# Substitutions in a nanobody designed against a Reichenbachiella ABM domain

The target is an ABM domain-containing protein from Reichenbachiella: MYRVIWRYRVESERIKDFLKVYDSKGDWVQLFSKSPDYVKTELFCETETNQMFITIDYWTSKEAYQEFYKKHKKEVDLIDALGDNMTSLEERVAELMT

The starting nanobody is: QVQLVESGGGLVQPGGSLRLSCAASGFISSHSAMGWFRQDPGKEREFVAALEVGSTRTAYADSVKGRFTISRDNAKNTLYLQMNNPKPEDTAVYYCARLFGPGELGNIDDVDYWGQGTQVTVSS

Modelled complex:
């Protein structure tokens, strides 16, 4: 199981829009669900602030994750551009294998 | 949709320094890397340095480690290559590049946008 962890600071007036894109029924999950190697995304809000969010994306392998992004780069660029308008921070925190 | 424009090339003495700039227009995804490649006439482009946009990961070709430093100014959407202690073998056309996807840094096959290049000449 391959996991990618992202962290975001979201502009306070944009949180509803962020959730529509990044939650379990949002644009990212709809795109990733085109792959049989995509498992799920979990979204968390940090309890100390209303503006910090973490996603964990689950894939069957690192290779499947990499190939999917390359195959769908136009869609990835479009969705990532939506998130850029809502966030002041977006960083990949970790990649995990288990 | 992404345009990359290099500047700062020119003539430099061995042991001196030069800073290359790459101004990006358009959105550079956090799922991207940006990098520098270089080319001698009649040869394939070779990797120099790259960084991931969404993290702190960087990579350098062995030939430039310890001498060149890649950095990015997110606010200006500008990539830099600081070239310290250049050698005559560093003479080349230097290209800015966007690498798409979460692959290995420095893989030329991942490049989907190139700049026009800037000449660097290290005199003997």
């Amino acid at each position: 199981m391959y996991r990618v962890i992202w962290r975001y600071r979201v502009e306070s007036e944009r949180i509803k829009d962020f959730l529509k894109v990044y939650d379990s029924k949002g644009d990212w999950v709809q795109l990733f669900s085109k792959s049989p190697d995509y498992v799920k995304t979990e979204l968390f809000c940090e309890t100390e602030t209303n503006q910090m969010f973490i996603t964990i994306d689950y894939w069957t392998s690192k290779e499947a994750y990499q190939e999917f992004y390359k195959k769908h780069k136009k869609e990835v660029d479009l969705i990532d551009a939506l998130g850029d308008n809502m966030t002041s921070l977006e960083e990949r925190v970790a990649e995990l294998m288990t | 949709q992404v345009q990359l424009v290099e500047s700062g090339g020119g003539l430099v003495q061995p042991g001196g320094s030069l800073r290359l700039s790459c101004a990006a227009s358009g959105f550079i995804s956090s799922h991207s890397a940006m990098g520098w490649f270089r080319q001698d006439p009649g040869k394939e482009r070779e990797f120099v340095a790259a960084l991931e946009v969404g993290s702190t990961r960087t990579a350098y070709a062995d030939s430039v480690k310890g001498r060149f430093t890649i950095s990015r100014d997110n606010a200006k959407n500008t990539l830099y290559l600081q070239m310290n202690n250049p050698k005559p073998e560093d003479t080349a056309v230097y290209y800015c590049a966007r690498l798409f996807g979460p692959g290995e840094l420095g893989n030329i096959d991942d490049v989907d946008y190139w700049g026009q290049g800037t000449q660097v000449t290290v005199s003997s």

The site combines a helical surface on the target, including Y65, Y69, K70, K73, D77 and D80, with strands bearing W6, E90 and R92. The nanobody's CDR1 lies near W6 and D80, CDR2 meets R92, and CDR3 runs along the helices. Numbering is sequential along each chain rather than by an antibody scheme.

All structures and binding changes here are computed predictions, not measurements. Substitutions are always in the binder, and each variant is compared with the parent sequence, the best design up to that point.

## G54D/P102L

Binder G54 makes a backbone hydrogen bond with target R92, while P102 rests against Y65, Q66 and Y69. The G54D/P102L mutant should bind less avidly than the parent sequence. No reliable pose emerges, so neither substitution can be singled out.

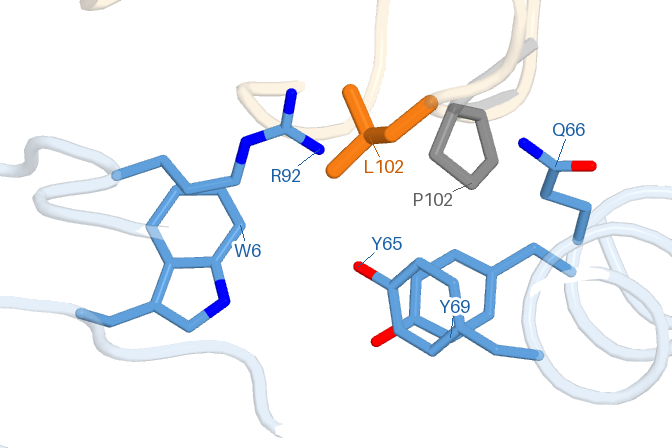
P102L near target Y65, Q66 and Y69, with the old side chain gray, the new one orange and target residues blue. Only one of the repeated predictions is pictured each time, with dashes for its possible hydrogen bonds; the discussion ignores those that don't recur across predictions.

## F27P/F100L

F27 in CDR1 covers target D80, A81 and D84, and F100 in CDR3 lies along Y69, K70, K73, V76 and D77. Once F27P/F100L is introduced, the predicted interaction weakens. The placement becomes uncertain, plausibly because smaller residues cannot replace broad aromatic faces on the helices.

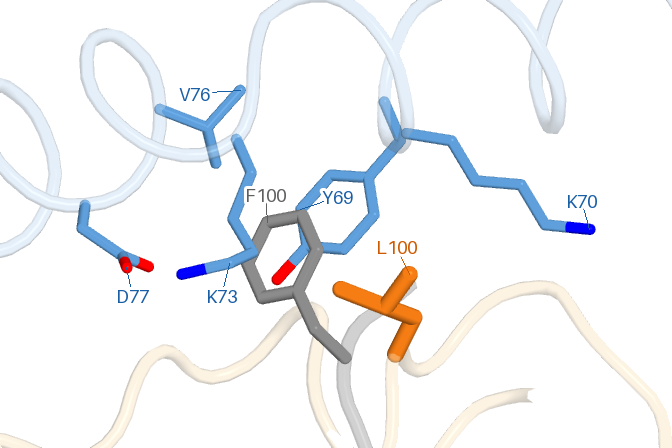
F100L with target Y69, K70, K73, V76 and D77.

## P102L/G103D

P102 sits against target Y65, Q66 and Y69, and G103 only grazes Q66. Predicted affinity following P102L/G103D is roughly maintained, and the parent sequence stays. L102 keeps the backbone hydrogen bond to Q66 but trades Y69 for R92, while D103 forms a salt bridge with K70. Leucine is tolerable here, which casts suspicion on G54D earlier, unless D103 is compensating.

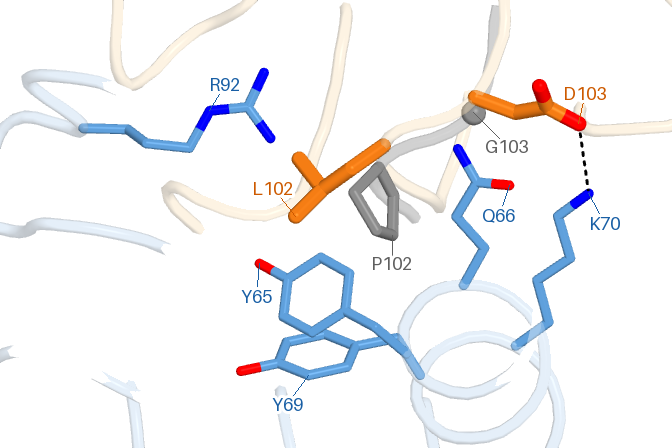
P102L/G103D with target Y65, Q66, K70 and R92.

## H31R/G54A

H31 in CDR1 touches target W6, Y69, V76 and D80, and G54 pairs with the R92 backbone. Modeling suggests that H31R/G54A gains affinity, and it becomes the parent sequence. R31 reaches W28, hydrogen-bonds to Y8 and Y69, and forms salt bridges with D80 and E90. Arginine seems well matched to this pocket, offering a long stem to the aromatic rings and a positive tip to the acids. A54 keeps the backbone bond and adds contact with W6 and E91, so both may contribute.

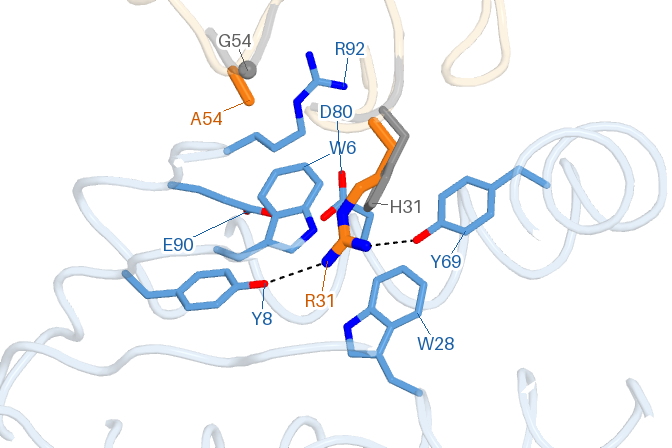
H31R/G54A with target W6, Y8, W28, D80, E90 and R92.

## R31I/E52Q

R31 occupies that aromatic, acidic pocket, and E52 in CDR2 pairs with target R92. R31I/E52Q is predicted to render the binder far less sticky. There is no dependable pose, but neither neutral replacement can form the original salt bridges, a likely cost.

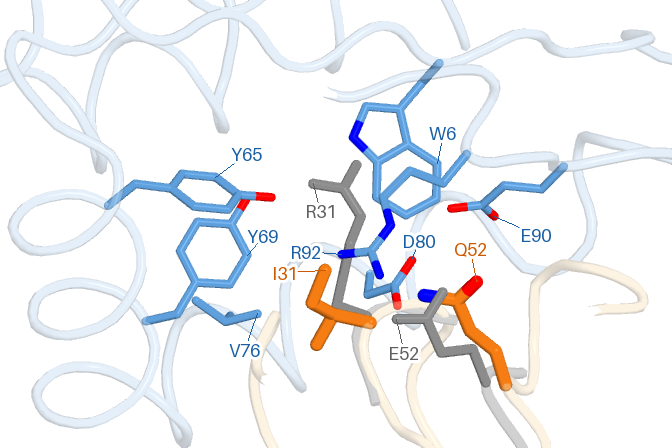
R31I/E52Q with target W6, D80, E90 and R92.

## F27L/R98Y

F27 lies over target D80, A81 and D84, while R98 in CDR3 pairs with D77. The F27L/R98Y mutant should bind less avidly. L27 retains only A81, Y98 finds no stable partner, and R31 slips off V76. Reduced helix coverage and the missing charge pair could each be responsible.

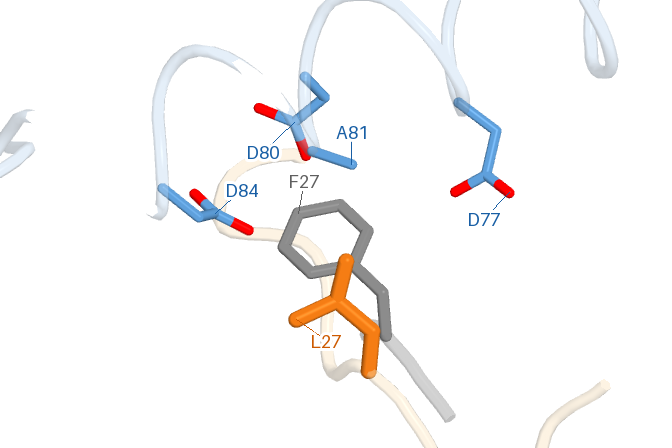
F27L with target D80, A81 and D84.

## S30T/R57F

S30 hydrogen-bonds to target D80 and E90, and R57 in CDR2 just brushes R92. With S30T/R57F, the modeled interaction weakens. T30 reproduces the serine's contacts and F57 makes no lasting ones, so the contacts do not explain the loss.

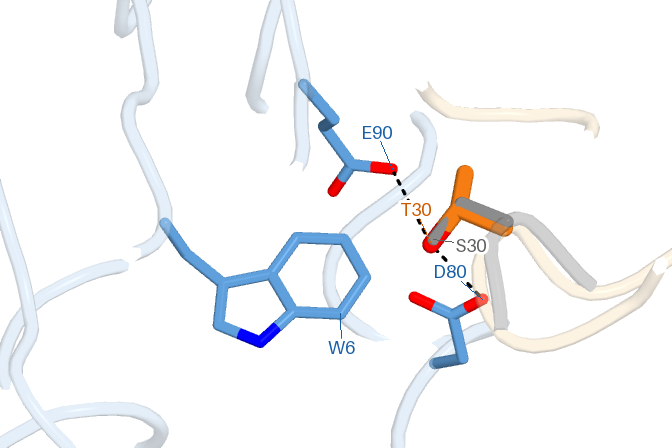
S30T with target W6, D80 and E90.

## S30I/R31M

S30 and R31 both engage target D80 and E90. Predicted affinity following S30I/R31M decreases sharply, and the complex cannot be placed with confidence. Hydrophobic side chains presumably leave those carboxylates without partners, even though methionine approaches arginine in length.

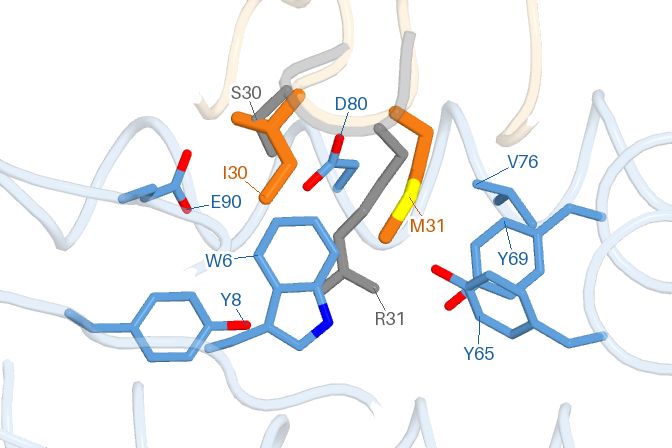
S30I/R31M with target W6, Y8, D80 and E90.

## S55L/P102E

S55 in CDR2 skims target R92, and P102 leans on Y65, Q66 and Y69. Modeling suggests that S55L/P102E loses a great deal of affinity. L55 contacts R92 and E102 forms a salt bridge with it, but the backbone bond between binder A54 and R92 disappears. That pairing may be worth more than the new side-chain contacts.

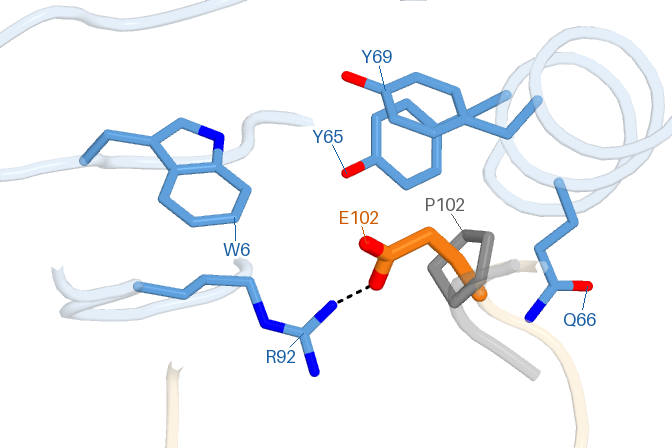
P102E with target Y65, Q66, Y69 and R92.

## R98A/P102T

R98 pairs with target D77, and P102 sits beside Y65 and Y69. R98A/P102T is expected to make the binder much less sticky. No trustworthy pose is found. Alanine cannot pair with D77, and losing proline may loosen CDR3.

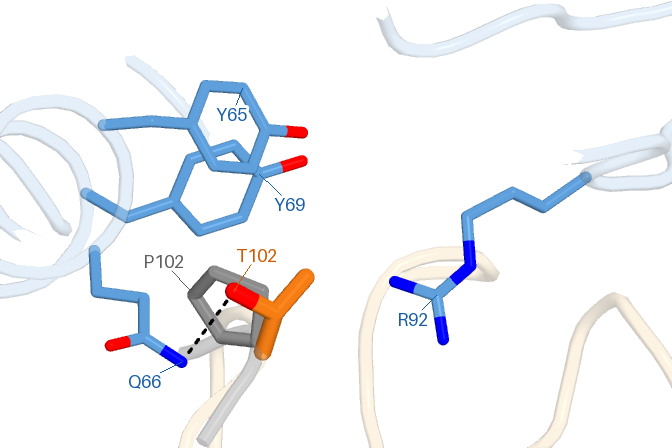
P102T with target Y65, Q66 and Y69.

## S30K/G101N

S30 hydrogen-bonds to target D80 and E90, whereas G101 in CDR3 has no consistent contact. The S30K/G101N mutant should bind far more avidly, and it becomes the parent sequence. K30 keeps the backbone bond to D80 and reaches D84 with a salt bridge, and N101 settles against K70. Binder S29 now rests on D77 and D80, and E104 hydrogen-bonds to Q66, although D110 loses K70. A positive charge suits this acidic patch, but the gain may also reflect both loops seating better.

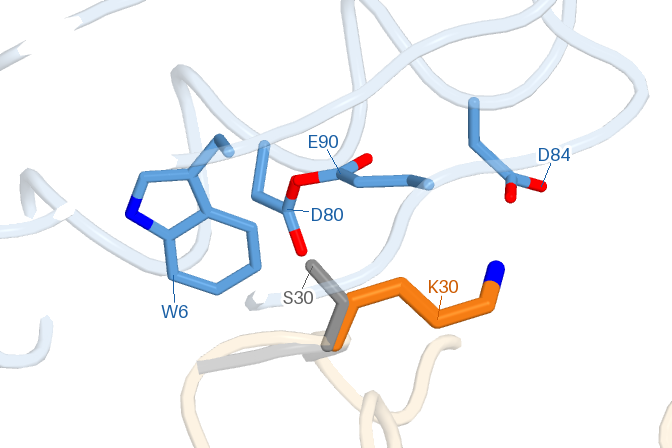
S30K with target D80, D84 and E90.

## V53L/S55T

In CDR2, V53 makes no persistent target contact and S55 only grazes R92. Once V53L/S55T is introduced, the predicted interaction strengthens, and both are carried forward. T55 lies against R92, while L53 stays off the target and could act through loop shape. R31 engages D80 more closely, and binder E52 moves away from the like-charged E95. The K30 bridge to D84 is lost, so it appears dispensable.

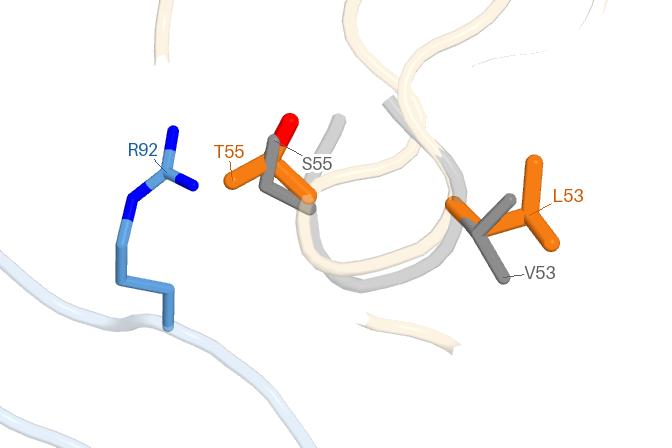
V53L/S55T with target R92.

## A54S/N101D

A54 touches target W6 and pairs with the R92 backbone, while N101 lies against K70. Computed affinity following A54S/N101D decreases steeply. S54 bonds to the E90 backbone instead, D101 pairs with R92, and CDR1 loses contacts with Y69, D77 and D80. The binder seems to shift, perhaps drawn by the new salt bridge.

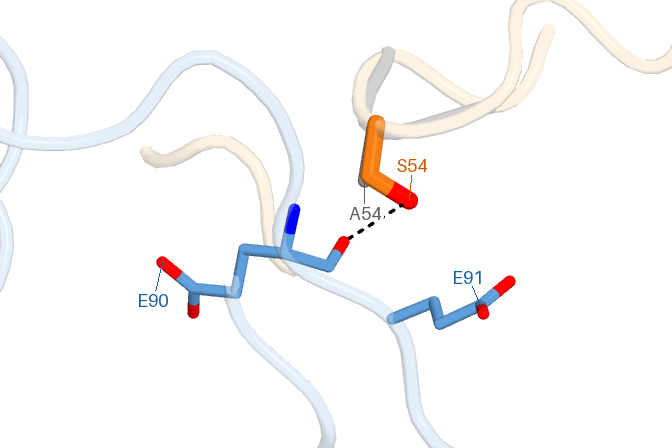
A54S with target E90 and E91, the old binder laid onto the new pose.

## E52D/N101Y

E52 forms a salt bridge with target R92, and N101 contacts K70. Modeling suggests that E52D/N101Y loses affinity. D52 keeps the bridge, while Y101 lies against Y65, Q66 and Y69, and E104 loses its bond to Q66. The large ring may disturb CDR3, though the shorter acid could also matter.

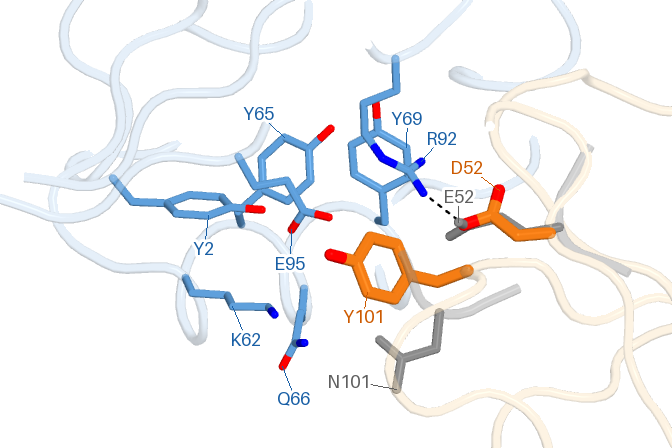
E52D/N101Y with target Y65, Q66, Y69 and R92.

## S29R/K30H

S29 touches target D77 and hydrogen-bonds to D80, and K30 contacts D80 and E90. S29R/K30H is predicted to leave the binder far less sticky. The pose is unresolved. Despite the nearby acids, arginine may be too large for position 29, and histidine largely gives up the charge at 30.

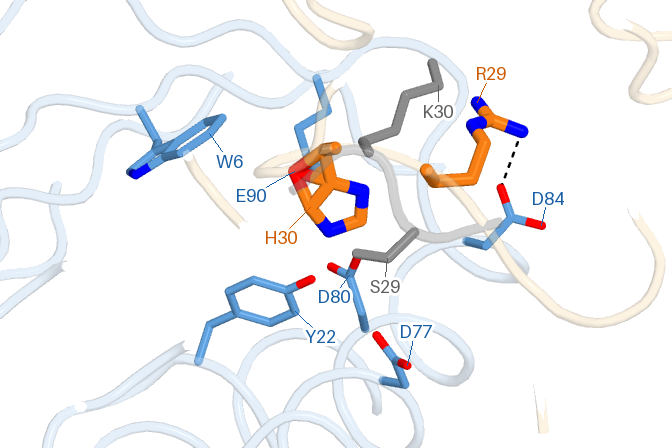
S29R/K30H with target D77, D80, D84 and E90.

## R31K/N101K

R31 links target Y8, Y69, D80 and E90, and N101 neighbors K70. The R31K/N101K mutant should bind much less avidly. Without a credible pose the reasons are tentative: lysine lacks arginine's flat, multiply hydrogen-bonding tip, and K101 may be repelled by K70.

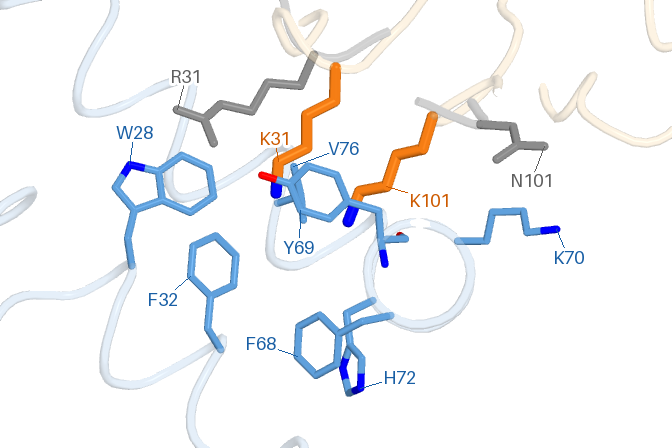
R31K/N101K with target W28, Y69 and K70, the variant laid onto the earlier design's pose.

## K30S/R31H

K30 contacts target D80 and E90, and R31 reaches across the pocket to Y8 and W28. Once K30S/R31H restores the starting residues, the predicted interaction weakens. S30 hydrogen-bonds to both acids, but H31 lacks the salt bridges and the reach to Y8 and W28. This supports a role for the basic pair without separating its members.

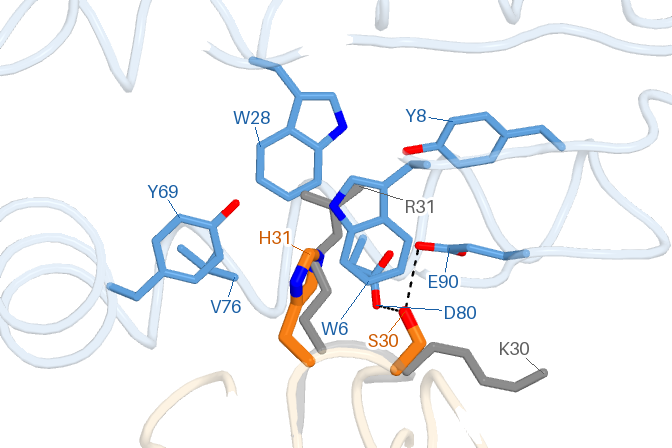
K30S/R31H with target Y8, W28, D80 and E90.

## The final design

The best design carries S30K/H31R/V53L/G54A/S55T/G101N and is predicted to bind far better than the start, with a confidently modeled interface: QVQLVESGGGLVQPGGSLRLSCAASGFISKRSAMGWFRQDPGKEREFVAALELATTRTAYADSVKGRFTISRDNAKNTLYLQMNNPKPEDTAVYYCARLFNPGELGNIDDVDYWGQGTQVTVSS

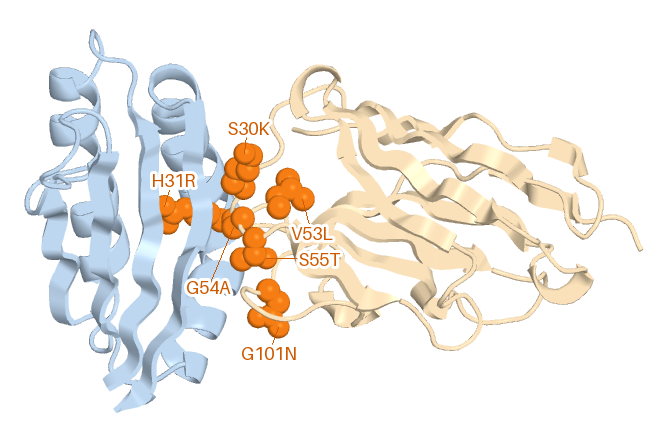
The final complex, with the target pale blue, the binder pale orange and side chains that differ from the start as orange spheres.

## What this target wants

Since every variant pairs substitutions, individual preferences remain inferences. The predictions favor arginine at binder position 31, set among target W6, W28 and Y69 and paired with D80 and E90. Every variant replacing it fares worse, even with lysine. Beside it, they favor lysine at 30 and a small serine at 29.

On the helices, the favored arrangement keeps aromatic F27 and F100, pairs R98 with target D77 and D112 with K73, and places a modest, neutral asparagine at 101 ahead of P102. On the strand, it surrounds target R92 with acidic E52, T55 and a small A54 that preserves the backbone hydrogen bond.

The predictions argue against stripping positive charge from CDR1, shrinking the phenylalanines, or putting charge or bulk at 101. They also disfavor new salt bridges to R92 that come at the expense of its backbone pairing.